# Dressing a Three-Helix Minibinder for FliS

The target is the flagellar secretion chaperone FliS from Rhodanobacteraceae. Every structure here is modelled, and every effect on binding is a computational call, based on how a structure prediction model scored the interface; nothing was measured.

Target sequence: MSYATMRNPGALYRQTRAQGSVEGADRHQLVAMLLDGLVDRISQARGHIMHKDIAAKGVAFAKAIGILSELRRSLNHDVEPVLTGRLDALYDYISRRLIHAQLNDDLRALDESERLISPIRQAWHAIRGEFLAEQGKLQAVKS

Starting binder: MAKKPGEYTPEEYEEIRKEIEKDLPELYKKYKKKALKKIMEEFGLDEEELEEALERHGKLAFLTAGFEDFVKGLLEE

Predicted starting complex, target first:
């Protein structure tokens, strides 16, 4: 009988990762939901500017800016600092454009903000979609 | 080296956005490959033994590890 643990990489890999496997998927989904919420709040802010609803405008912009603060706090700069640094710079810029849009009712700054964040949102969702599709394919074979 | 926030032009932020859009899926691919290589090195497997182990023990655990490491590389706990 060989050392089954040394020749059973699946078991050892699950053992090594037990503490992290669910939490990573949850963290990815949290960021996905924050990105969705940001796009939604930009859309709401646009409507409130157009309909001159000052109170609702303030709420929409506050929520959008708060989401960007949360996205920035979520970044781990220790491991992939080039990519997270770019994300941080982009999130900071979008925050400043949203503040400008709120103060000036600037629909062009809102549109710029949406154009910058929407491809990032789509790429983040696509990675999860790829993971889930591959996961489902493998589980169907094994089950 | 990257400029401080606020030092880029609007066009440079568009380029930064394009770089992120390109690099995110490539980074995920990188972490999937690293998970497989890490297993090969840790258990002394060559490529044939790795393929045999993947068929026997399921690829799901290794796919999950690659995804989790990708997330940990970008996001705080």
């Amino acid at each position: 009988m060989s050392y089954a643990t040394m020749r059973n990489p699946g078991a050892l890999y699950r053992q090594t990762r037990a503490q992290g496997s669910v939490e990573g998927a949850d963290r990815h989904q949290l960021v996905a939901m924050l990105l969705d919420g940001l796009v939604d709040r930009i859309s709401q802010a646009r409507g409130h500017i157009m309909h001159k609803d000052i109170a609702a405008k303030g709420v929409a912009f506050a929520k959008a800016i708060g989401i960007l603060s949360e996205l920035r706090r979520s970044l781990n700069h220790d491991v992939e600092p080039v990519l997270t640094g770019r994300l941080d710079a982009l999130y900071d810029y979008i925050s400043r454009r949203l503040i400008h849009a709120q103060l000036n009712d600037d629909l062009r700054a809102l549109d710029e903000s949406e154009r910058l964040i929407s491809p990032i949102r789509q790429a983040w969702h696509a990675i999860r979609g790829e993971f889930l599709a591959e996961q489902g394919k493998l589980q169907a074979v094994k089950s | 080296m990257a400029k401080k926030p606020g030092e880029y032009t609007p066009e440079e932020y568009e380029e930064i956005r394009k770089e992120i859009e390109k690099d995110l899926p490539e980074l995920y691919k990188k972490y999937k490959k690293k998970a497989l290589k890490k297993i090969m090195e840790e258990f002394g497997l060559d490529e044939e033994e790795l393929e045999e182990a993947l068929e026997r023990h399921g690829k799901l655990a290794f796919l999950t590890a690659g995804f989790e490491d990708f997330v940990k590389g970008l996001l705080e706990e």

## Helix 1 and the start of helix 3

For predicted binding to the target, is the variant with E14K, D23T and H57L an upgrade or a downgrade? A downgrade, and a large one, so the starting design remains the incumbent, the best design so far. In the incumbent, E14 and D23 lie on the binder's helix 1, where E14 rests against the target's L116 and D23 forms a salt bridge with its R86. H57, on helix 2, sits against the target's P9. The model cannot place the variant reliably, so there are no new contacts to read. Threonine has no charge to offer R86, which may be part of the loss, but the three substitutions can't be separated.

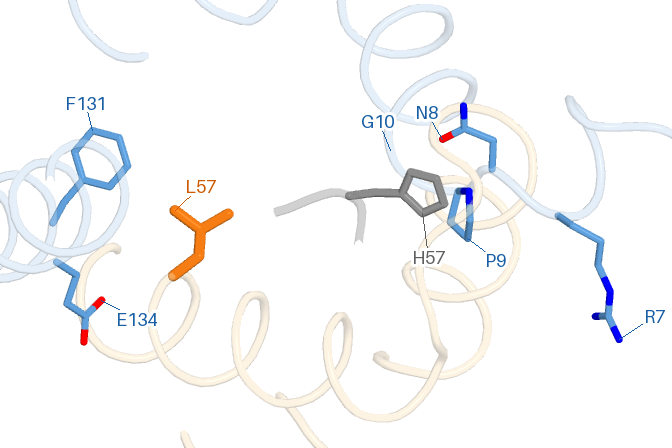
Close-up of H57L, with the variant laid onto the earlier design's pose: old side chain gray, new one orange, and target residues including R7, P9 and F131 blue. In every panel, a dashed line is a polar contact in that particular model; the description keeps to bonds found in a majority of the models.

Kindly let me know what you would expect T64Q with K72I to do to the predicted strength of binding, if anything. Probably nothing; the incumbent stays. Both positions are on helix 3. T64 only grazes the target's S21 and F131, while Q64 settles against F131. K72 makes a hydrogen bond to the target's N76 through its backbone, and I72 keeps it. That bond doesn't depend on the side chain, which may be why the swap is tolerated. Nearby, D69 gains a salt bridge with the target's R17, while E49 loses one with R7.

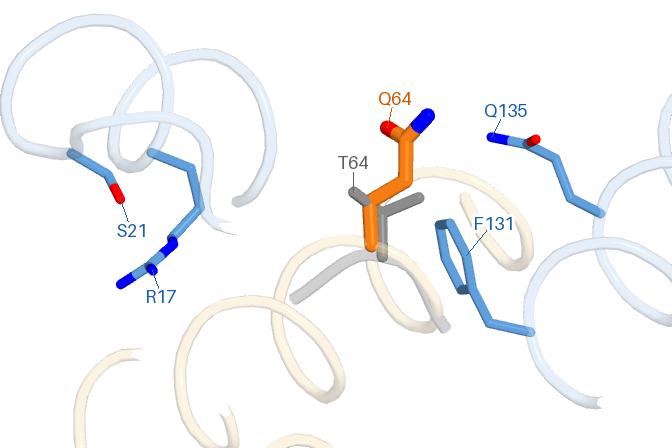
Close-up of T64Q, with the target's R17, S21, F131 and Q135 drawn.

Is predicted binding impaired by L54Y and G58Q together? Yes, severely, and the incumbent is kept. The surprise is that neither residue touches the target, before or after: L54 is on helix 2 and G58 in the loop that follows it. Yet the whole pose shifts. L24 lets go of the target's L83, and F43 loses M6 and L12. Both new side chains are larger, so they may upset the binder's own packing, though the contacts can't confirm it.

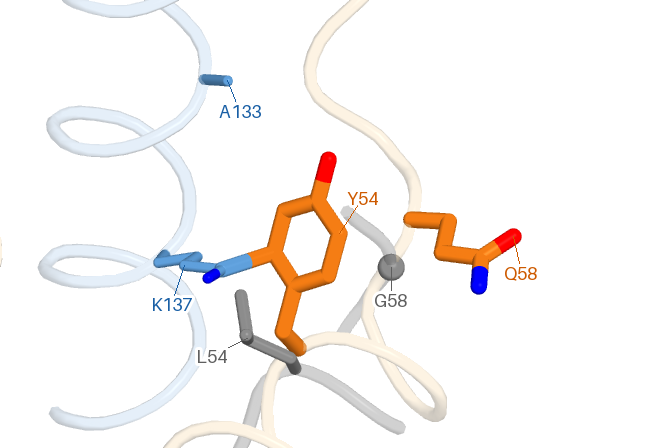
Close-up of L54Y and G58Q, with the old binder laid onto the new pose and the target's A133 and K137 drawn.

## Helix 3 and the C-terminal tail

Does the A61E and L75I variant strengthen or weaken the modelled complex with the target? It strengthens it, clearly enough to become the new incumbent. On helix 3, A61 only brushes the target's Y13 and R17; E61 lies against R14 and forms a salt bridge with it. In the tail, L75 sits among the target's R27, V31, S74 and W124. I75 gives up S74, keeps the other three and adds a hydrogen bond from its backbone to R27. A negative charge beside R14 is a plausible source of gain, but the two substitutions arrive together, so neither can claim the credit.

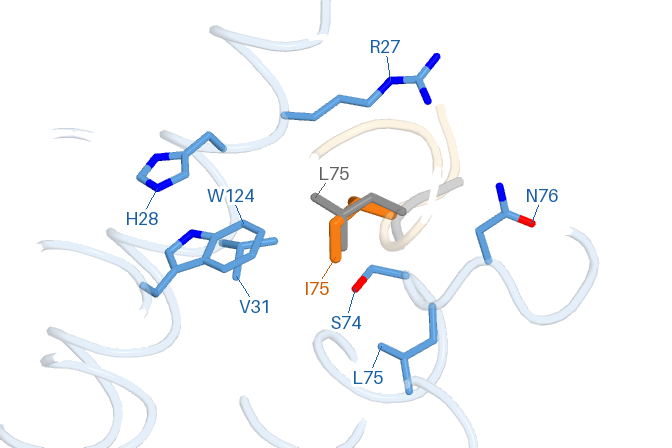
Close-up of L75I, with target residues including R27, V31, S74 and W124 drawn.

What is the expected binding outcome of G73N plus I75S? Probably diminished binding, so the incumbent holds. G73, near the end of helix 3, grazes the target's N76, V79 and E80, and N73 rests against V79. The larger change is in the tail: S75 still touches R27, but loses V31, W124 and the backbone hydrogen bond to R27. Serine is small and polar, so it probably covers the greasy V31 and W124 less well than isoleucine does. A new salt bridge between K30 and the target's E80 doesn't rescue the prediction.

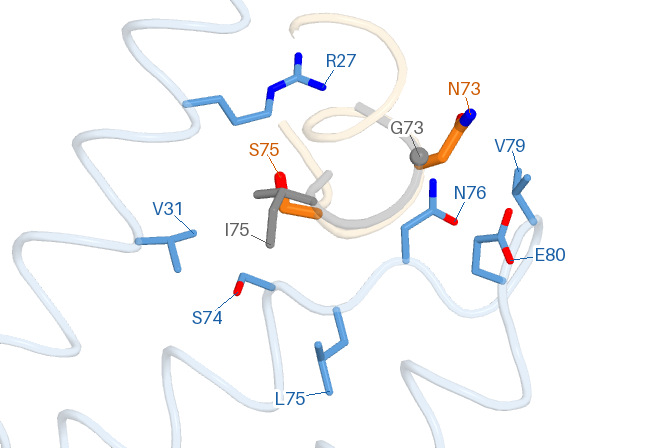
Close-up of I75S and G73N, with target residues including R27, V31, V79 and E80 drawn.

For predicted binding to the target, is R17A with E21D and F70K an upgrade or a downgrade? A steep downgrade; the incumbent is unchanged. In the incumbent, the binder's R17 stretches across the target's L90, L116, P119 and I120, and E21 sits against P119. On helix 3, F70 rests on W124 and I127. The variant yields no dependable pose, so what replaces these contacts is unknown. Alanine is far too short to cover what R17 covers, which is a likely cost, but the other two substitutions may contribute as well.

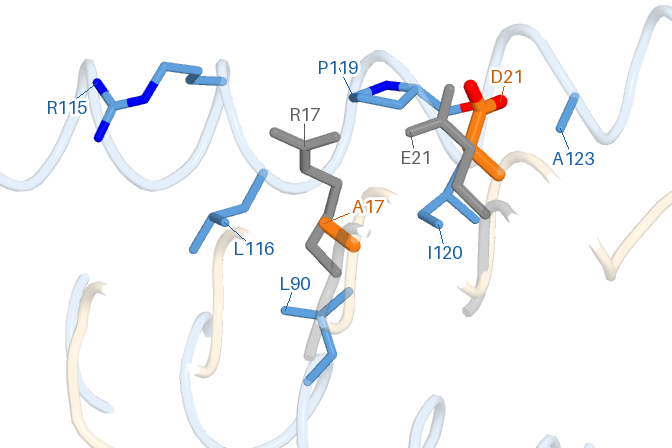
Close-up of R17A and E21D, with target residues including L90, L116, P119 and I120 drawn.

Kindly let me know what you would expect L27G and E77F to do to the predicted strength of binding, if anything. Probably nothing, and the incumbent carries on. L27, on helix 1, leans on the target's E80, and G27 has no side chain to do so. In the tail, E77 sits near the target's E23, a pairing of like charges. F77 instead lies against the target's Y13, R27, L30, V31 and S74. The new aromatic contact may make up for the lost leucine, though only the combined result is known.

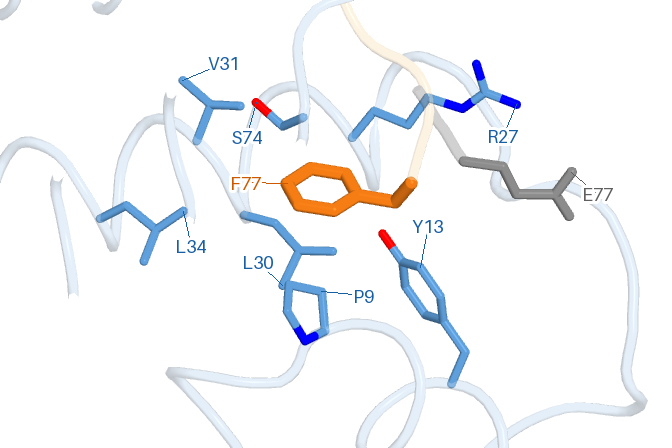
Close-up of E77F, with target residues including Y13, R27, L30 and V31 drawn.

## The far end of helix 1 and the face of helix 3

Is predicted binding impaired by K38Y, F43Y and D69F? No, it's preserved at about the same level, and the incumbent stays. K38 and F43 are toward the end of helix 1, and D69 is on helix 3. K38 touches nothing on the target, whereas Y38 reaches P9 and G10. F43 rests on T5, P9 and L12, but Y43 has no lasting contact. D69 trades its salt bridge with the target's R17 for F69's contact with P9 and L12. The net effect may be close to a swap, with two new aromatics covering much of what F43 covered.

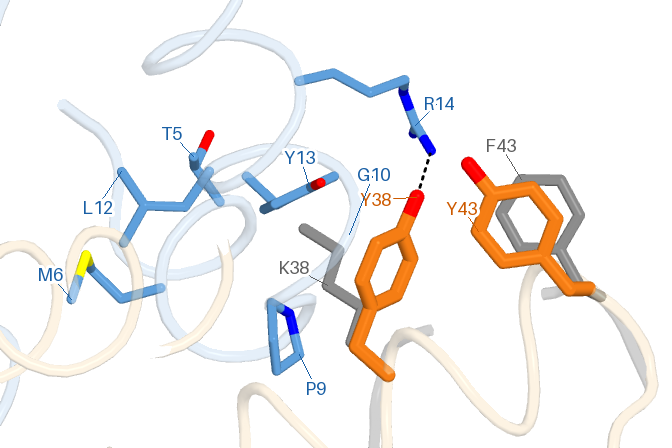
Close-up of F43Y and K38Y, with target residues including T5, P9, G10 and L12 drawn.

Does E42L with F67L and E76P strengthen or weaken the modelled complex with the target? It weakens it greatly, so the incumbent remains. E42, on helix 1, merely skims the target's L12. F67, on helix 3, is far busier, packed among A25, H28, I127, R128 and F131. E76, in the tail, shares a backbone-to-backbone hydrogen bond with S74 and touches N76. The prediction gives no trustworthy placement for the variant. Leucine is smaller than phenylalanine and has no ring, so it may fill the site at 67 poorly, but E76P and E42L can't be ruled out as causes.

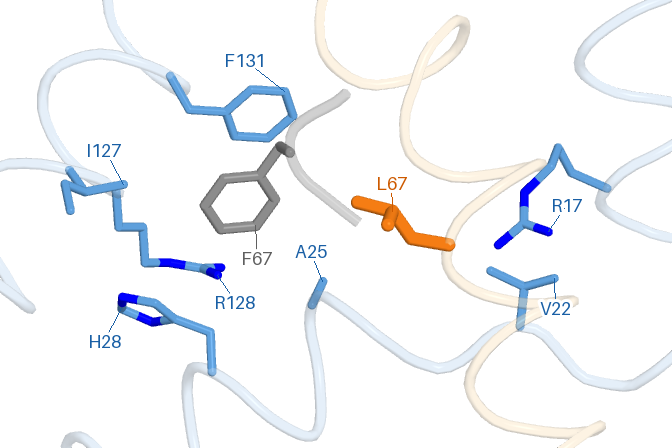
Close-up of F67L, with the variant laid onto the earlier design's pose and target residues including A25, H28, I127 and F131 drawn.

What is the expected binding outcome of K32P and E61K? Probably diminished binding; the incumbent is kept. On helix 1, K32 forms salt bridges with the target's E130 and E134, and P32 touches nothing there. On helix 3, E61 gives up its salt bridge and contact with R14, and K61 lies against the target's Y13 instead. Both substitutions remove a pairing of opposite charges, a reasonable explanation for the drop. K34 picks up a salt bridge with E80, but that evidently isn't enough in the model.

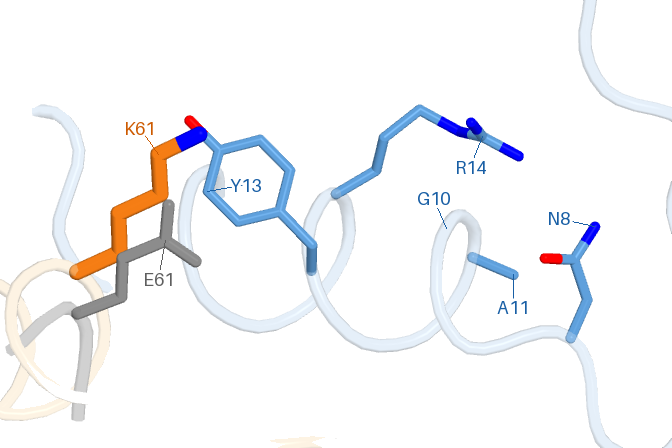
Close-up of E61K, with target residues including Y13 and R14 drawn.

For predicted binding to the target, is Y31D with I39V an upgrade or a downgrade? A downgrade by a wide margin, leaving the incumbent in place. Both residues are on helix 1. Y31 lies against the target's E80 and hydrogen-bonds to it, while I39 rests on the target's Y13. The model finds no pose it can stand behind for the variant. Aspartate lacks tyrosine's ring and much of its reach, which may leave E80 without its partner. I39V is a milder change, but its share is unknown.

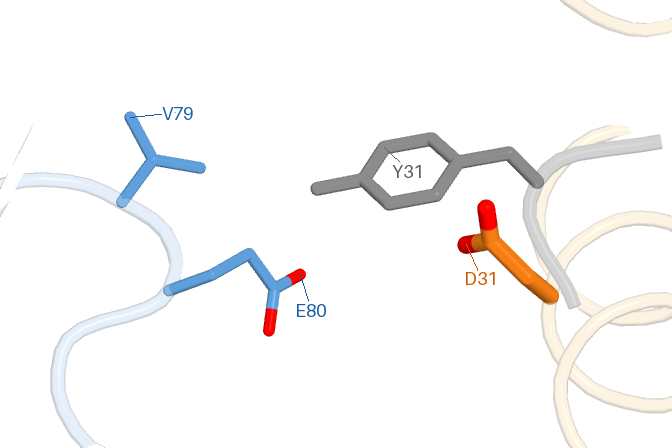
Close-up of Y31D, with the variant laid onto the earlier design's pose and the target's V79 and E80 drawn.

Kindly let me know what you would expect H57N, L60S and T64K to do to the predicted strength of binding, if anything. Probably strengthen it, and this variant becomes the new incumbent. H57, on helix 2, only skims the target's R7; N57 makes a hydrogen bond to K142 through its backbone. On helix 3, L60 rests on Q135 and L138, and S60 exchanges that for a hydrogen bond to Q135. T64 and K64 both sit against F131. Serine's polar side chain suits polar Q135, which may help, but the gain belongs to the set of three.

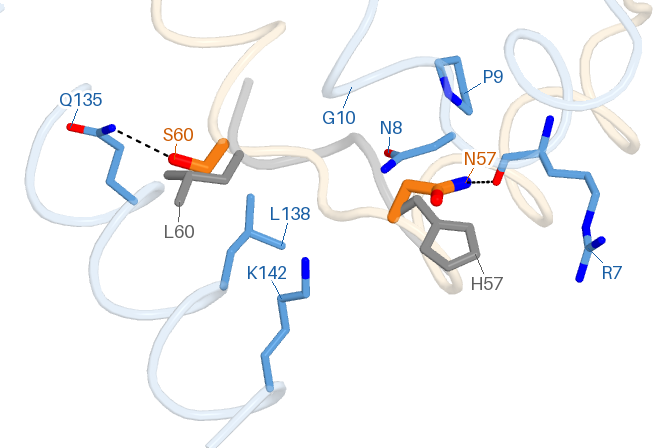
Close-up of L60S and H57N, with target residues including R7, P9, Q135 and K142 drawn.

## Helix 1 again, and the edges of the interface

Is predicted binding impaired by E21K, K29E and Y31R? Yes, badly, and the incumbent stands. All three positions are on helix 1. E21 lies against the target's P119, K29 has no steady contact, and Y31 both touches and hydrogen-bonds to E80. The variant's position on the target is too uncertain to interpret. Arginine, like aspartate before it, removes the aromatic ring at 31. That loss is a plausible common thread, although each time other substitutions come along.

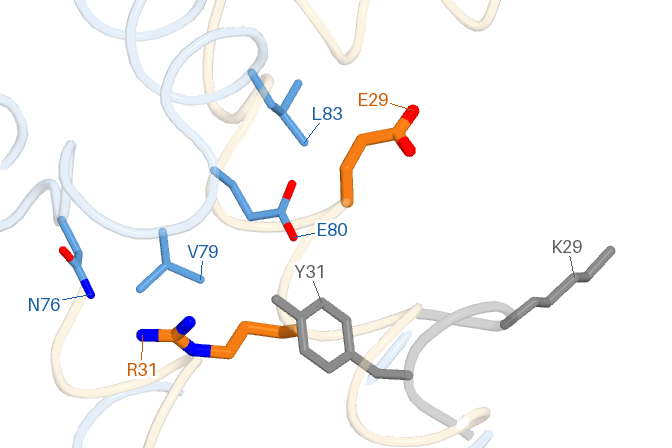
Close-up of Y31R and K29E, with the variant laid onto the earlier design's pose and the target's N76, V79, E80 and L83 drawn.

Does Y13R with N57A strengthen or weaken the modelled complex with the target? It weakens it drastically; the incumbent stays. The binder's Y13, early in helix 1, packs against the target's A89, L90 and Y93 and hydrogen-bonds to R96. N57 contributes its backbone hydrogen bond to K142. Once more, the model offers no reliable pose. Arginine would bring a positive charge toward the positive R96 and lose the ring, a likely problem, though N57A is not excluded.

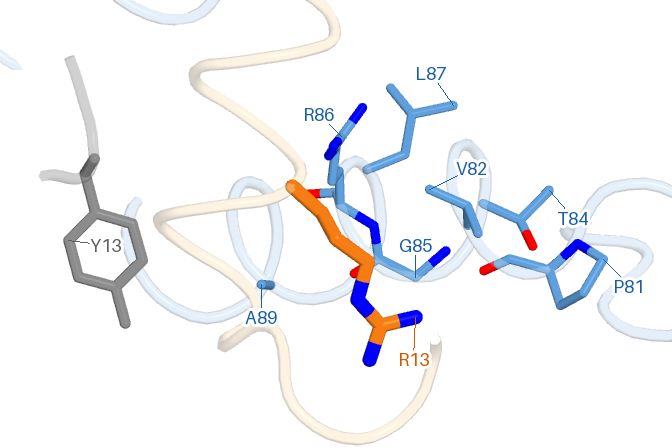
Close-up of Y13R, with the variant laid onto the earlier design's pose and target residues including R86, L87 and A89 drawn.

What is the expected binding outcome of A2L, E68Q and L74V? Probably unchanged binding, with the incumbent retained. A2, in the loose N-terminal stretch, touches nothing, while L2 finds G85. On helix 3, E68 rests on S21 and G24, and Q68 loses both. L74 shares a backbone-to-backbone hydrogen bond with N76 and packs on E80, L83 and W124; V74 gives up only E80. Valine is smaller but still greasy, which probably suits L83 and W124 well enough.

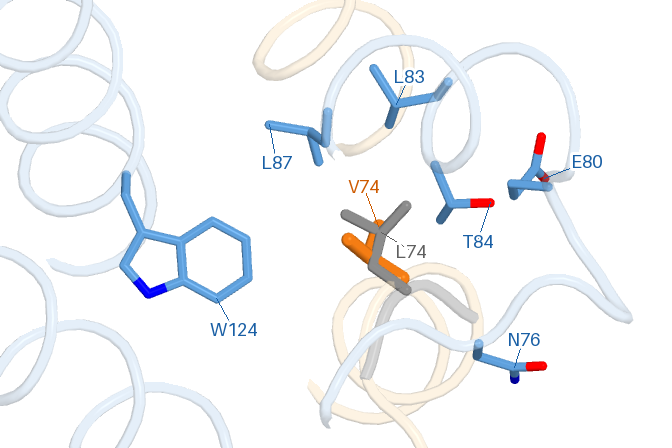
Close-up of L74V, with target residues including N76, E80, L83 and W124 drawn.

For predicted binding to the target, is I16R with E61D and I75K an upgrade or a downgrade? A severe downgrade, so the incumbent is untouched. I16, on helix 1, lies against the target's R86. E61 rests on R14, and I75 holds R27, V31 and W124, with its backbone hydrogen-bonded to R27. The variant has no pose firm enough to compare. Two of the substitutions put positive charge where the target already has an arginine, R86 and R27, and repulsion is a fair suspicion. The effect of E61D can't be isolated.

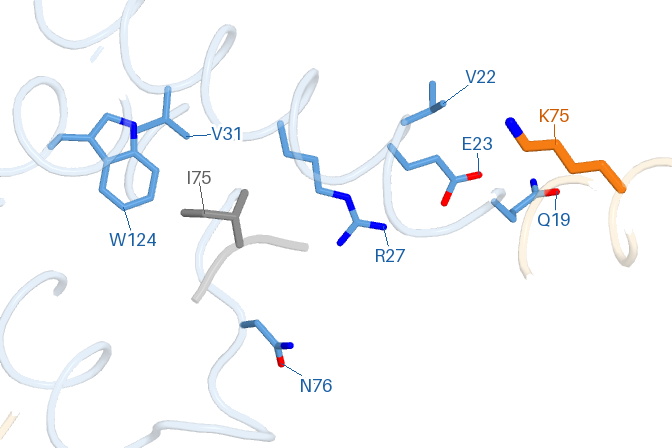
Close-up of I75K, with the variant laid onto the earlier design's pose and target residues including R27, V31 and W124 drawn.

Kindly let me know what you would expect R56Y, F67H and E77W to do to the predicted strength of binding, if anything. Probably nothing; the incumbent remains. Position 56, on helix 2, has no target contact with either residue. On helix 3, H67 keeps A25, H28 and F131, loses I127 and R128, and gains a hydrogen bond to H28. In the tail, W77 holds on to R27 and adds L30. Histidine is still aromatic, which may be why it can stand in for phenylalanine here.

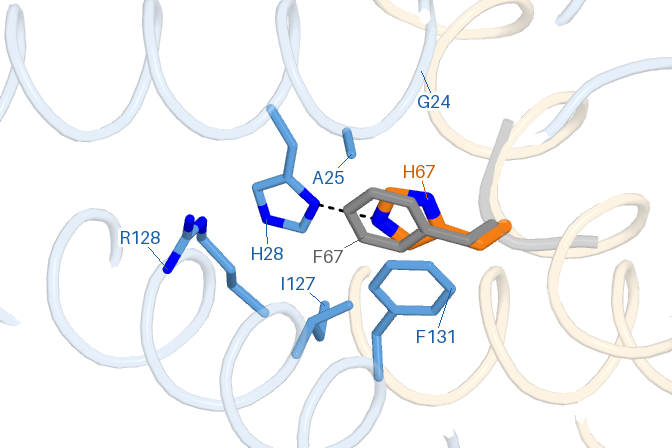
Close-up of F67H, with target residues including A25, H28, I127 and F131 drawn.

Is predicted binding impaired by E42K, D69E and L74Y? Yes, heavily, and the incumbent survives. Position 42 touches nothing on the target either way, and D69's light brush with R17 disappears in E69. Y74 keeps the backbone-to-backbone bond with N76, but of L74's packing only L83 remains. Elsewhere, S60 loses its hydrogen bond to Q135, and I75 its backbone bond to R27. Tyrosine is much bulkier than leucine and may not fit the space at 74.

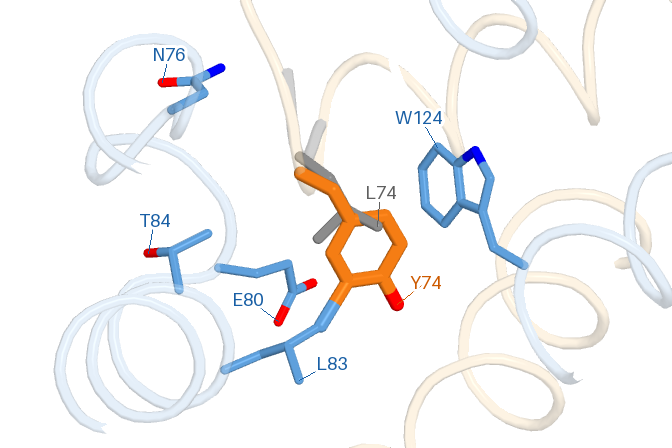
Close-up of L74Y, with the target's N76, E80, L83, T84 and W124 drawn.

## What this target wants from a binder

The overall best is the variant that brought in H57N, L60S and T64K on top of A61E and L75I. It is predicted to bind far better than the starting design.

Final binder: MAKKPGEYTPEEYEEIRKEIEKDLPELYKKYKKKALKKIMEEFGLDEEELEEALERNGKSEFLKAGFEDFVKGLIEE

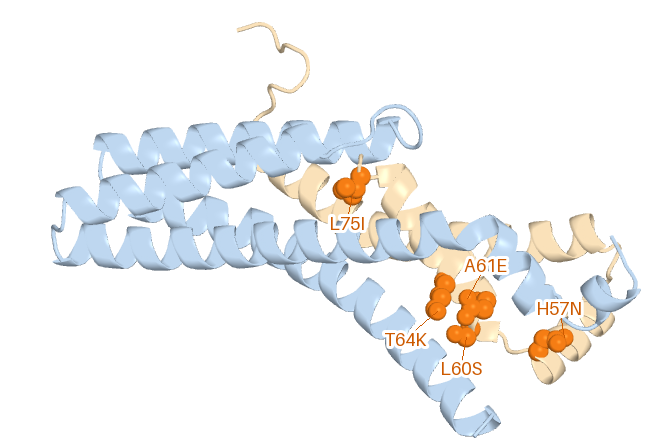
The whole final complex, with the target pale blue, the binder pale orange, and the side chains that differ from the start shown as orange spheres.

The predictions favor a helix 1 that keeps its tyrosines. Y13 meets the target's A89, L90, Y93 and R96, and Y31 meets E80; every variant that replaces either one falls sharply, though always with other substitutions alongside. Between them, R17 covers a greasy patch from L90 to I120, and it looks worth keeping long. Charges do best opposite their partners: D23 facing R86, and K32 facing E130 and E134.

On helix 3, position 67 appears to want an aromatic ring among A25, H28 and F131: histidine is tolerated, while leucine appears only in a variant that fails. Position 74 favors a greasy side chain of modest size, since valine passes and tyrosine comes with a large loss. At 75, isoleucine fits beside V31 and W124, and the variants with serine or lysine there fare worse. Glutamate at 61 suits R14, and lysine there accompanies a decline. Near Q135 and F131, serine at 60 and lysine at 64 belong to a predicted gain, but their separate worth is unknown.

Some positions look forgiving: 72 bonds through its backbone, and 77 accepts large aromatics. What to avoid is positive charge beside the target's arginines, small or polar replacements on greasy contacts, and careless changes at 54 and 58, which never touch the target yet come with a large predicted loss.